# Building an antibody against a P-II family nitrogen regulator: what each change did at the interface

Tyr14 is the residue to watch on this target. It sits on a helix with its aromatic ring available to a binder, Val13 and Val17 close by, and charged neighbours (Asp15, Asp18, Lys19, Lys21, Asp22) along the same stretch. The target is a P-II family nitrogen regulator from the Bacteroidota/Chlorobiota group, a family known for sensing nitrogen status in cells. The site also takes in the loop around Gly24 and Glu26 and a strand at Val30, Ser31 and Glu32.

Structures and outcomes alike are computed: a model built each interface, and the effect on binding was predicted by scoring it, not measured.

Target sequence: MKEIKAFIRPNKVYDIVDKLKDAGFENITVSEAEGIGKFQDEKAFVSLMYSFTDSKIAKLEMVVKKKDVDSIVHIISEHGKTHEPGDGIIYVSDVERAYRVKTGLKNGF

The binder is an antibody Fv, numbered sequentially along each chain. In the starting design, light Leu35, Phe37 and Gln55 packed against Tyr14, while light Phe33 reached Pro10, Val13 and the strand. The heavy chain covered the Asp22 to Phe25 end. This design was the first baseline; each variant below is compared with the best design so far.

Starting design: VH: QVQLVQSGAEVKKPGASVKVSCKASGYTFSDLAMHWVRQAPGQGLEWMGRIIPRIGEAKYAPRLQDRVTMTRDTSTSTVYMELSSLRSEDTAVYYCASGSGPLEYWGQGTTVTVSS VL: DVVMTQSPLSLPVTLGQPASISCKSSQSIEILFGLIFLNWFQQRPGQSPRRLIYQGSKRSPGVPDRFSGSGSGTDFTLKISRVEAEDVGVYYCLQTVSYIKLFGQGTRLEIK

In silico complex, binder last:
């Protein structure tokens, strides 16, 4: 299982979530965040390209099967991009273990 | 342009199974979830579940999950819904539905009659 | 699960007059960023359902502008500004926040 963590423009959340759900990827966590710091070149992996006076960003989190990662990343990128710096970044990481809060028992993916 | 074409009407006895097909055209089959919704005579709409065609993974309504199976054939752009251990209460029109938003496009419906 | 309750269940309307259908959720479906995942469907007699409204207020392609959707939180409304004979049928709401799709029980619109 893989975790996808995407930091995107707030005004792109609706379209991205809608397209993910249309494709059947409906287990999405959305939260508000603020970025601190600056990266202004090709190496910038930070969601912090927004102005300090409007520093809100959106965070999307999903846990998905490995074979779905490329499709989900494509959807997020296609519907989240403006072709300008500050479009955000998508992290993909391994999920080593998952547990249900209700039971405390390990749950499969 | 988009079409969802379902298999024809079926008459079944209690305890049997039924398998309804839904062939999609006019869009990229793998891009959109396919849902199944049924409607008993004079009743409202009941969602049965959905399948993700790209990976073949399905999720079902809890009330039906022990009796329903959804599969797909990507080479023919077709989804199948199979309902087993049929009861008279399963007499309904069965629809497939897909599309943005979701449920933009609906099939023509398949009447399944379960009678002893 | 989020249950959708419609009112009225039966709605007789005079041709040319407005109609209003309410849909209430058992708990708030208001999401951050102004997300509204509520759809409205029409089913004419003998036909498949047809989506009228998605995302709370957007009309599907080919839906006349006399149909409009609104609402937030737990309370949502479908309005028909001038009812026409072709509007006879049953109207359903659906929240699409959860993967389990629980339709409202339906509102039967009839011409009186």
């Amino acid at each position: 299982m893989k975790e996808i963590k995407a930091f995107i423009r707030p005004n792109k959340v609706y379209d991205i979530v809608d397209k993910l759900k249309d494709a059947g990827f409906e287990n999405i966590t959305v939260s508000e965040a603020e970025g601190i710091g600056k990266f202004q070149d090709e190496k910038a992996f930070v969601s912090l390209m927004y102005s300090f006076t409007d520093s809100k960003i959106a965070k999307l989190e999903m846990v998905v099967k490995k074979k779905d990662v490329d499709s989900i990343v494509h959807i997020i990128s296609e519907h989240g991009k403006t072709h300008e710096p500050g479009d955000g970044i998508i992290y993909v990481s391994d999920v080593e273990r998952a547990y249900r809060v209700k039971t405390g028992l390990k749950n499969g993916f | 342009q988009v079409q969802l074409v379902q298999s024809g009407a079926e008459v079944k006895k209690p305890g049997a199974s039924v398998k309804v097909s839904c062939k999609a055209s006019g869009y990229t089959f793998s891009d959109l979830a396919m849902h199944w919704v049924r409607q008993a005579p004079g009743q409202g709409l009941e969602w049965m579940g959905r399948i993700i065609p790209r990976i073949g993974e399905a999720k079902y309504a809890p009330r039906l999950q022990d009796r329903v199976t959804m599969t797909r054939d990507t080479s023919t752009s077709t989804v199948y819904m199979e309902l087993s251990s049929l009861r008279s209460e399963d007499t309904a029109v069965y629809y497939c539905a897909s599309g943005s938003g979701p449920l933009e496009y609906w099939g023509q419906g398949t009447t399944v009659t379960v009678s002893s | 699960d989020v249950v959708m309750t419609q009112s009225p269940l039966s709605l007789p309307v005079t041709l040319g007059q407005p109609a209003s259908i309410s849909c209430k959720s058992s708990q708030s479906i208001e999401i951050l960023f102004g997300l509204i995942f509520l759809n409205w469907f029409q089913q004419r007699p003998g036909q498949s359902p047809r989506r009228l409204i998605y995302q709370g207020s957007k009309r599907s392609p080919g839906v006349p502008d006399r149909f409009s959707g609104s609402g937030s939180g737990t309370d949502f409304t479908l309005k028909i500004s001038r009812v026409e004979a072709e509007d006879v049928g049953v109207y359903y709401c659906l929240q699409t926040v959860s993967y389990i799709k629980l339709f409202g029980q339906g509102t039967r619109l009839e011409i009186k």

## 1. Light Leu35 to arginine, light Gln55 to glutamate

This variant put arginine in place of light Leu35 (CDR-L1) and glutamate in place of light Gln55 (CDR-L2). Leu35 had packed on Val13 and Tyr14, and Gln55 on Tyr14.

The variant was far less likely to bind, by the model, so the baseline stayed. The model could not settle on a placement, so there are no new contacts to read. A likely reason is that charge sits poorly against the greasy Val13 and Tyr14 surface, though the two changes can't be separated.

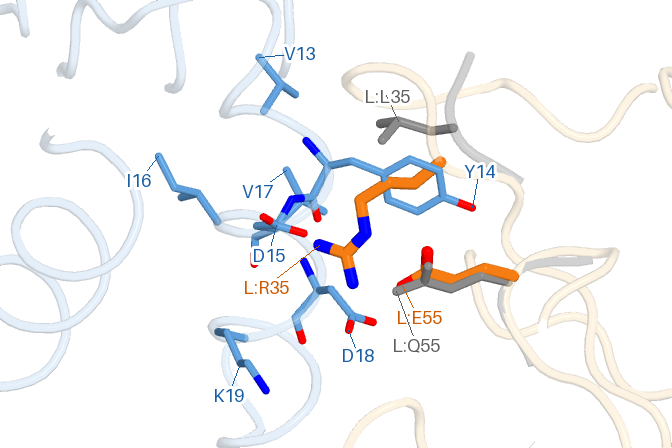
Light L35R and Q55E laid onto the earlier design's pose, with the old side chains gray, the new ones orange and target residues including Val13, Tyr14 and Asp18 blue. Dashes in these pictures mark polar contacts in a single prediction; the description keeps to bonds found in a majority of the models.

## 2. Heavy Asp31 to threonine, heavy Ser100 to aspartate, light Leu35 to phenylalanine

Here threonine took the place of heavy Asp31 (CDR-H1), aspartate of heavy Ser100 (CDR-H3) and phenylalanine of light Leu35. Asp31 had only brushed Asp22 and Ala23, Ser100 had grazed Lys19 and Asp22, and Leu35 had its packing on Val13 and Tyr14.

Computed binding went down sharply, and the baseline was kept. Again no reliable pose emerged. An acid at heavy 100 could be repelled by Asp22, but phenylalanine may equally have been too bulky at light 35; nothing here tells them apart.

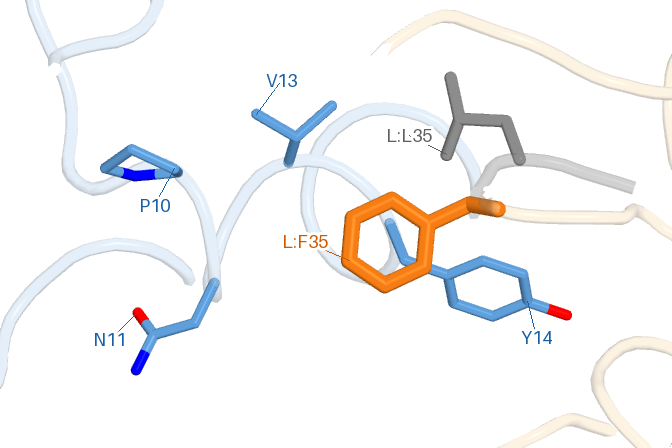
Light L35F beside target residues Pro10, Asn11, Val13 and Tyr14.

## 3. Heavy Ala33 to tyrosine, light Tyr99 to histidine

The variant carried tyrosine in place of heavy Ala33 (CDR-H1) and histidine in place of light Tyr99 (CDR-L3). Ala33 had made a backbone-to-backbone hydrogen bond with Asp22, and Tyr99 had packed on Glu26.

By the model, this one was much less likely to bind, and the baseline did not move. The interface could not be placed with confidence. Tyrosine is far larger than alanine and may crowd the close approach to Asp22, but the histidine change came with it and could share the blame.

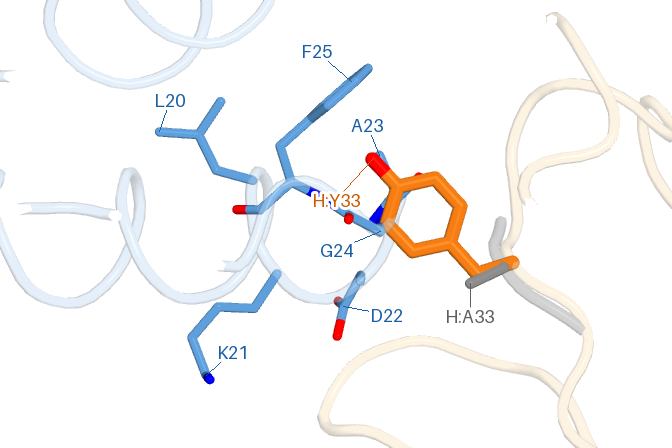
Heavy A33Y laid onto the earlier design's pose, near target residues Asp22, Ala23 and Gly24.

## 4. Light Leu35 to lysine, light Gln55 to glutamate

This time lysine stood in place of light Leu35, again with glutamate in place of light Gln55. The old residues were the same pair, leucine on Val13 and Tyr14 and glutamine on Tyr14.

Computed binding fell by a wide margin, leaving the baseline unchanged. Once more, the model offered no dependable pose. Lysine, like arginine, brings a positive charge to a mostly nonpolar contact, which may be the trouble; but glutamate was present both times, so its share is unknown.

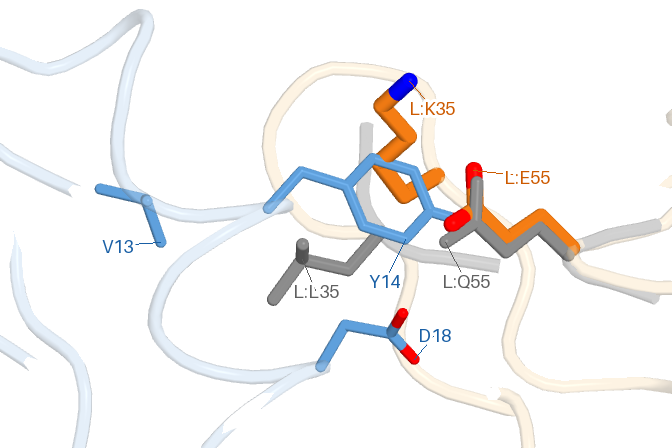
Light L35K and Q55E laid onto the earlier design's pose, with target residues Val13, Tyr14 and Asp18.

## 5. Heavy Ile52 to alanine

A single change put alanine in place of heavy Ile52 (CDR-H2), which had packed on Gly24 and Phe25.

The variant was more likely to bind, by the model, and became the new baseline. Alanine made only light contact with Asp22, Ala23 and Gly24, and a backbone hydrogen bond from light Thr96 to Lys21 disappeared. So the gain came despite fewer listed contacts. One inference is that the smaller side chain relieves crowding against this loop.

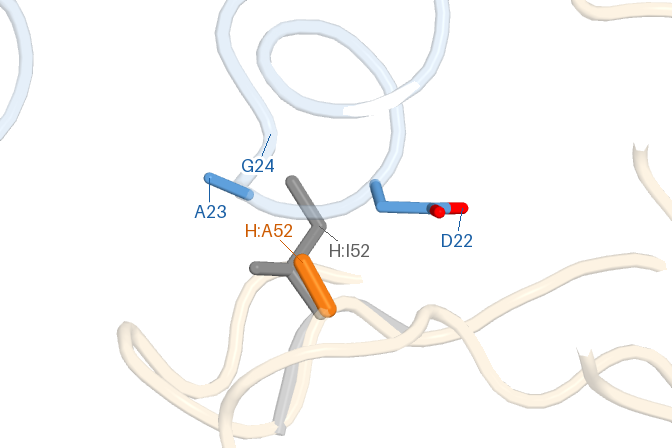
Heavy I52A, with the old binder laid onto the new pose, near target residues Asp22, Ala23 and Gly24.

## 6. Light Leu32 to alanine, light Ile36 to valine

Both changes fell in CDR-L1: alanine in place of light Leu32, which packed on Ser31, and valine in place of light Ile36, which only skimmed Tyr14.

Computed binding went up, and this variant was carried forward. Ala32 packed on Val30 and Ser31, while Val36 still skimmed Tyr14. Light Phe33 gained a backbone hydrogen bond to Glu32 but gave up packing on Val30 and Ser31, and light Leu35 lost its packing on Tyr14. A smaller residue at light 32 may let the loop sit better on the strand, but the pair was tested together.

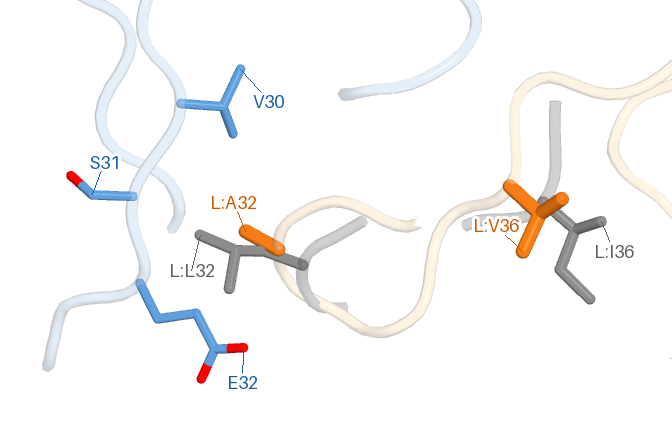
Light L32A and I36V near target residues Val30, Ser31 and Glu32.

## 7. Heavy Arg54 to tyrosine

Tyrosine replaced heavy Arg54 (CDR-H2), which had no steady contact with the target in the baseline.

The model saw essentially no difference, so the baseline stayed. Tyr54 packed on Ala23 and Ser71 and hydrogen-bonded to Ser71, and neighbouring Ile55 came to pack on Gly24. Why these added contacts brought no predicted gain is not clear from the pose.

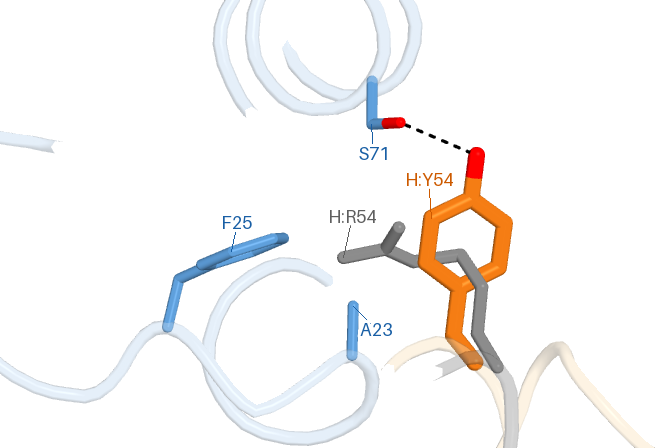
Heavy R54Y near target residues Ala23, Phe25 and Ser71.

## 8. Heavy Gly101 to tyrosine

The variant had tyrosine in place of heavy Gly101 (CDR-H3). Glycine has no side chain, and its backbone hydrogen-bonded to Tyr14 and Asp18.

This variant was less likely to bind, by the model, and was not kept. Tyr101 packed on Tyr14, Asp15 and Asp18, added a hydrogen bond to Asp15 and kept the backbone bond to Asp18, though not the one to Tyr14. The contact list looks richer, so it doesn't explain the drop. Possibly a large side chain strains a spot that suits glycine.

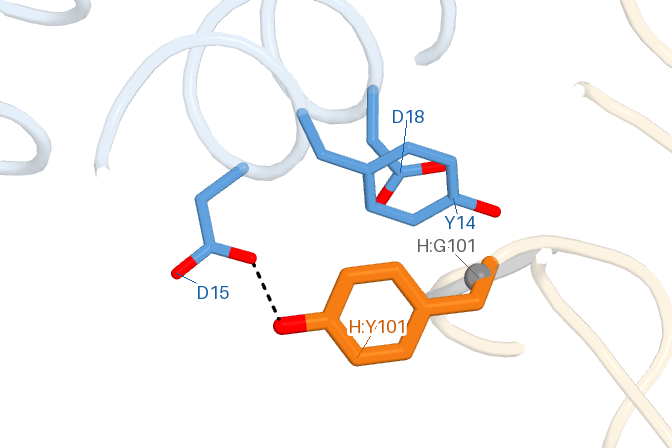
Heavy G101Y near target residues Tyr14, Asp15 and Asp18.

## 9. Heavy Arg50 to asparagine, light Phe37 to isoleucine

Asparagine went in place of heavy Arg50 (CDR-H2), and isoleucine in place of light Phe37 (CDR-L1). In the baseline Arg50 formed a salt bridge with Glu26, and Phe37 packed on Tyr14 and Val17.

Computed binding dropped steeply; the baseline held. Asn50 merely grazed Glu26, and Ile37 kept Tyr14 but not Val17. A few contacts appeared elsewhere, without rescuing the score. Asparagine is neutral and cannot replace the salt bridge, a plausible cause, although the loss of the aromatic ring at light 37 may matter as well.

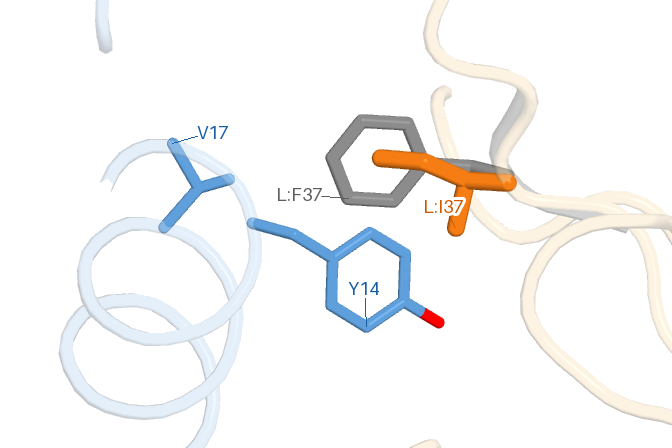
Light F37I near target residues Tyr14 and Val17.

## 10. Heavy Glu57 to aspartate, light Thr96 to valine, light Val97 to leucine

Three conservative changes came together: aspartate in place of heavy Glu57 (CDR-H2), valine in place of light Thr96 and leucine in place of light Val97 (both CDR-L3). Glu57 had just touched Gly24, Thr96 had just touched Tyr14 and Lys21, and the backbone of Val97 hydrogen-bonded to Lys21.

By the model, the variant was more likely to bind, and it became the baseline. All three positions kept much the same direct contacts, including the backbone bond at light 97. Elsewhere, heavy Ala52 now packed on Ala23, light Phe33 on Val13 and light Leu35 on Tyr14, while light Ala32 no longer packed on Ser31. The benefit may be indirect, through a better-seated nonpolar core, and can't be assigned to any one change.

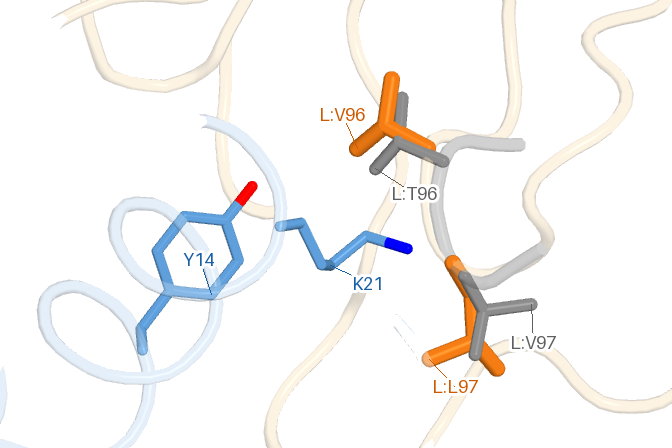
Light T96V and V97L near target residues Tyr14 and Lys21.

## 11. Light Ala32 to aspartate

Aspartate took the place of light Ala32, which lightly touched Val30 and Glu32.

Computed binding went down, and the baseline remained. Asp32's side chain hydrogen-bonded to the backbone of Glu32 and packed on that residue, but it also set one negative charge near another. That repulsion probably outweighs the new bond. Light Phe33 also lost its backbone hydrogen bond to Glu32.

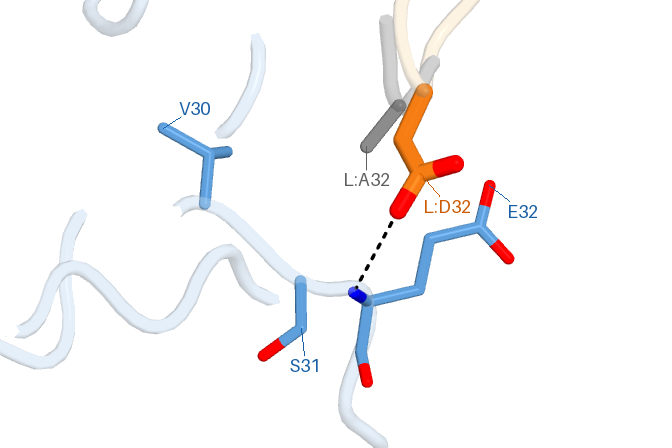
Light A32D near target residues Val30, Ser31 and Glu32.

## 12. Light Val36 to isoleucine

This variant restored isoleucine in place of light Val36, which was barely in contact with Tyr14.

The prediction hardly shifted, and the baseline was retained. Ile36 touched Tyr14 just as lightly. The two side chains are both nonpolar and close in size, so little change is unsurprising.

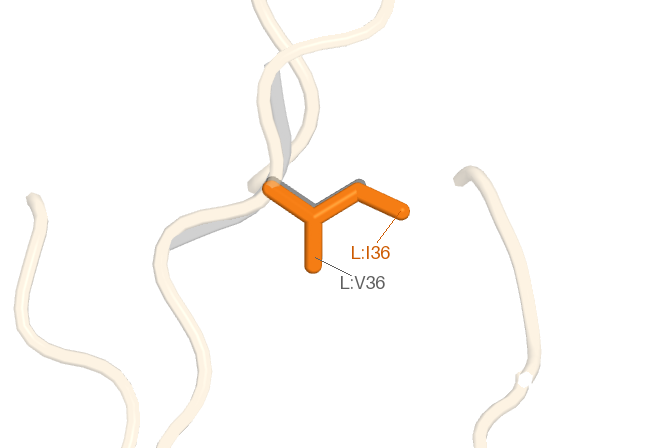
Light V36I, with no target residue close enough to be drawn.

## 13. Heavy Gly101 to tyrosine, light Tyr99 to serine

Tyrosine again replaced heavy Gly101, now with serine in place of light Tyr99. Gly101 held Tyr14 and Asp18 through its backbone, and Tyr99 packed on Glu26.

The variant came out about level with the baseline, which stayed. Tyr101 made the same contacts as in variant 8, with Tyr14, Asp15 and Asp18, and Ser99 hydrogen-bonded to Glu26. Serine's polar contact may make up for the lost packing, but the baseline had also changed since variant 8, so the milder result can't be credited to serine.

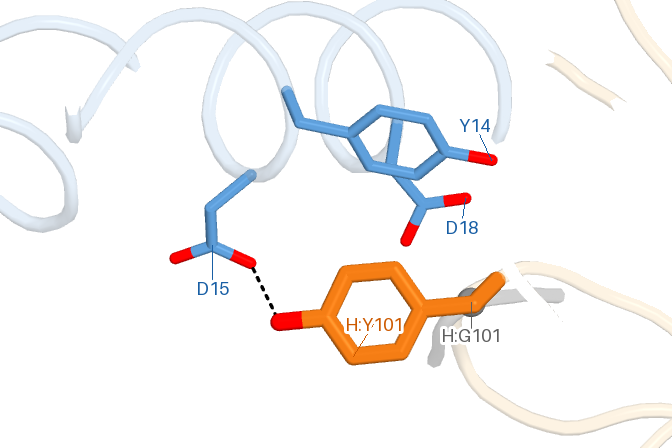
Heavy G101Y near target residues Tyr14, Asp15 and Asp18.

## 14. Light Gln55 to asparagine

Asparagine stood in place of light Gln55, which packed on Tyr14.

The model rated this variant less likely to bind, and it was set aside. Asn55 still packed on Tyr14, light Tyr54 joined it there, and light Ala32 packed on Glu32. These contacts don't account for the loss. Asparagine has the same polar group on a shorter side chain, so reach may be involved.

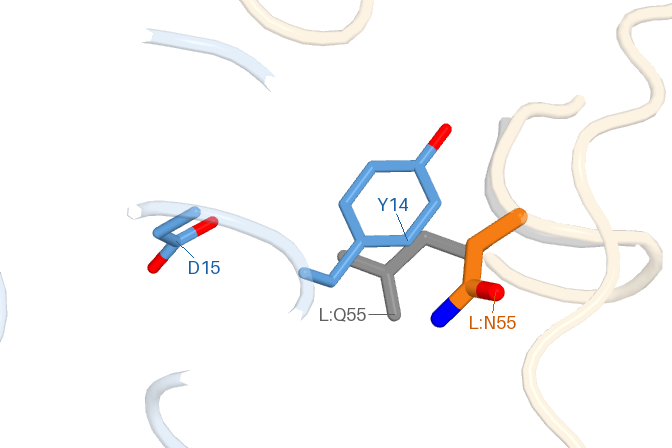
Light Q55N near target residues Tyr14 and Asp15.

## 15. Heavy Arg54 to tyrosine, heavy Ile55 to threonine, light Ala32 to valine

The changes were tyrosine in place of heavy Arg54, threonine in place of heavy Ile55 (CDR-H2) and valine in place of light Ala32. Arg54 had no steady partner, Ile55 grazed Ala23, and Ala32 lightly touched Val30 and Glu32.

Predicted binding was roughly unchanged, so the baseline carried on. Tyr54 again met Ala23 and Ser71, Thr55's side chain hydrogen-bonded to the backbone of Ala23 while also packing on Phe25, and Val32 packed on Val30, Ser31 and Glu32. Against that, light Phe33 lost its backbone bond to Glu32 and light Ile31 its packing on Val30. Gains and losses may simply cancel.

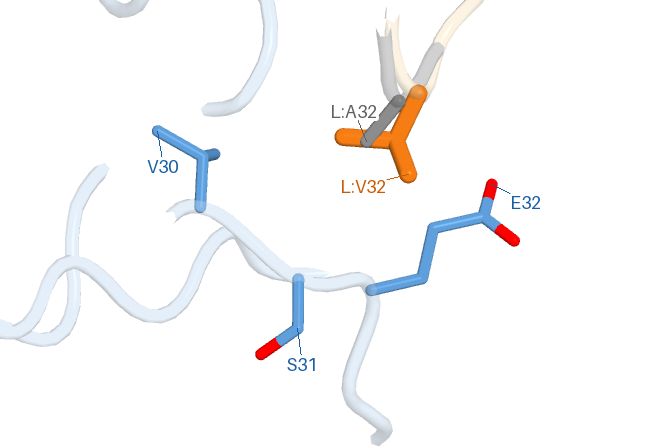
Light A32V near target residues Val30, Ser31 and Glu32.

## 16. Heavy Ser100 to arginine

Arginine took the place of heavy Ser100, which hydrogen-bonded to Lys19.

Computed binding went down, and the baseline was unchanged. Arg100 hydrogen-bonded to His79 instead, while the backbone of heavy Asp31 picked up a bond to Lys19. Arginine is long and positively charged, so it is probably a poor neighbour for Lys19.

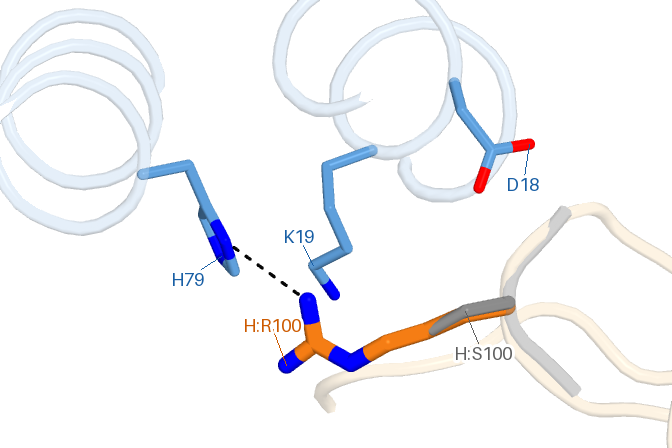
Heavy S100R near target residues Asp18, Lys19 and His79.

## 17. Heavy Gly101 to methionine

Methionine was placed at heavy Gly101, whose backbone bonded to Tyr14 and Asp18.

This variant was less likely to bind, by the model, and the baseline stood. Met101 packed on Tyr14 and Asp15 and kept the backbone bond to Asp18, but not the one to Tyr14. As with tyrosine, extra packing did not help, which fits the idea that bulk carries a cost here.

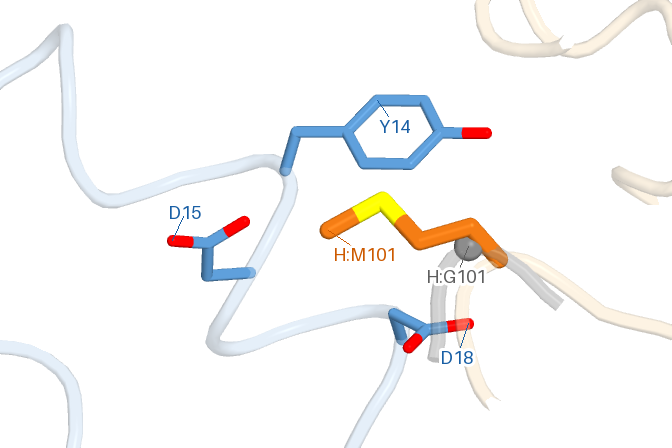
Heavy G101M near target residues Tyr14, Asp15 and Asp18.

## The final design

The best design overall was the variant from trial 10. It combines heavy I52A and E57D with light L32A, I36V, T96V and V97L, and its computed binding is far better than that of the starting design.

Final design: VH: QVQLVQSGAEVKKPGASVKVSCKASGYTFSDLAMHWVRQAPGQGLEWMGRIAPRIGDAKYAPRLQDRVTMTRDTSTSTVYMELSSLRSEDTAVYYCASGSGPLEYWGQGTTVTVSS VL: DVVMTQSPLSLPVTLGQPASISCKSSQSIEIAFGLVFLNWFQQRPGQSPRRLIYQGSKRSPGVPDRFSGSGSGTDFTLKISRVEAEDVGVYYCLQVLSYIKLFGQGTRLEIK

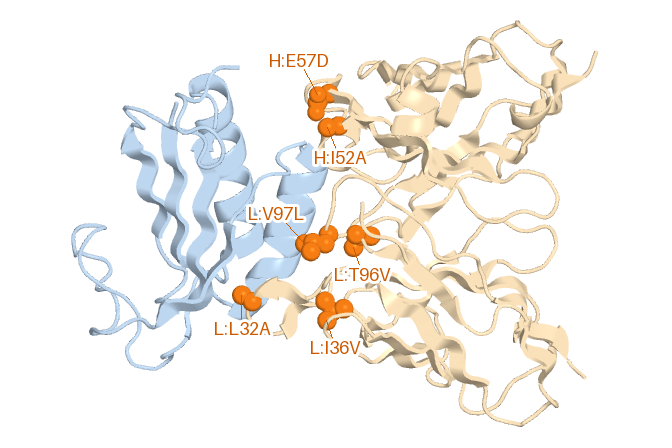
The whole final complex, with the target pale blue, the binder pale orange and the side chains that differ from the start shown as orange spheres.

## What this target wants from a binder

The predictions favor a nonpolar light-chain surface around Tyr14 and Val13. Light Leu35 belongs there: arginine, lysine and phenylalanine all came with large predicted losses, though always alongside other changes. Light Phe33 and Phe37 supply aromatic packing; Phe33 was never varied, and Phe37 was changed only together with Arg50. Light Gln55 is best kept, since even asparagine lowered the prediction.

Facing the strand, light 32 favors a small or modest nonpolar residue. Alanine is in the best design, valine was neutral in company, and aspartate lost ground beside Glu32. Light 36 tolerates valine or isoleucine.

On the heavy chain, position 52 favors alanine over isoleucine near the Gly24 loop. Arg50 is worth keeping for its salt bridge with Glu26, with the caveat that its loss was tested only in a pair. Gly101 is best left as glycine, since tyrosine and methionine each lowered the prediction when changed alone. Ser100 suits the neighbourhood of Lys19 better than arginine does. Position 54 looks permissive.

The things to avoid are charge against the Val13 and Tyr14 patch, negative charge beside Glu32, positive charge beside Lys19, and bulk where the heavy chain comes close. A longer list of contacts is also no guarantee: several variants gained contacts without any predicted gain in binding.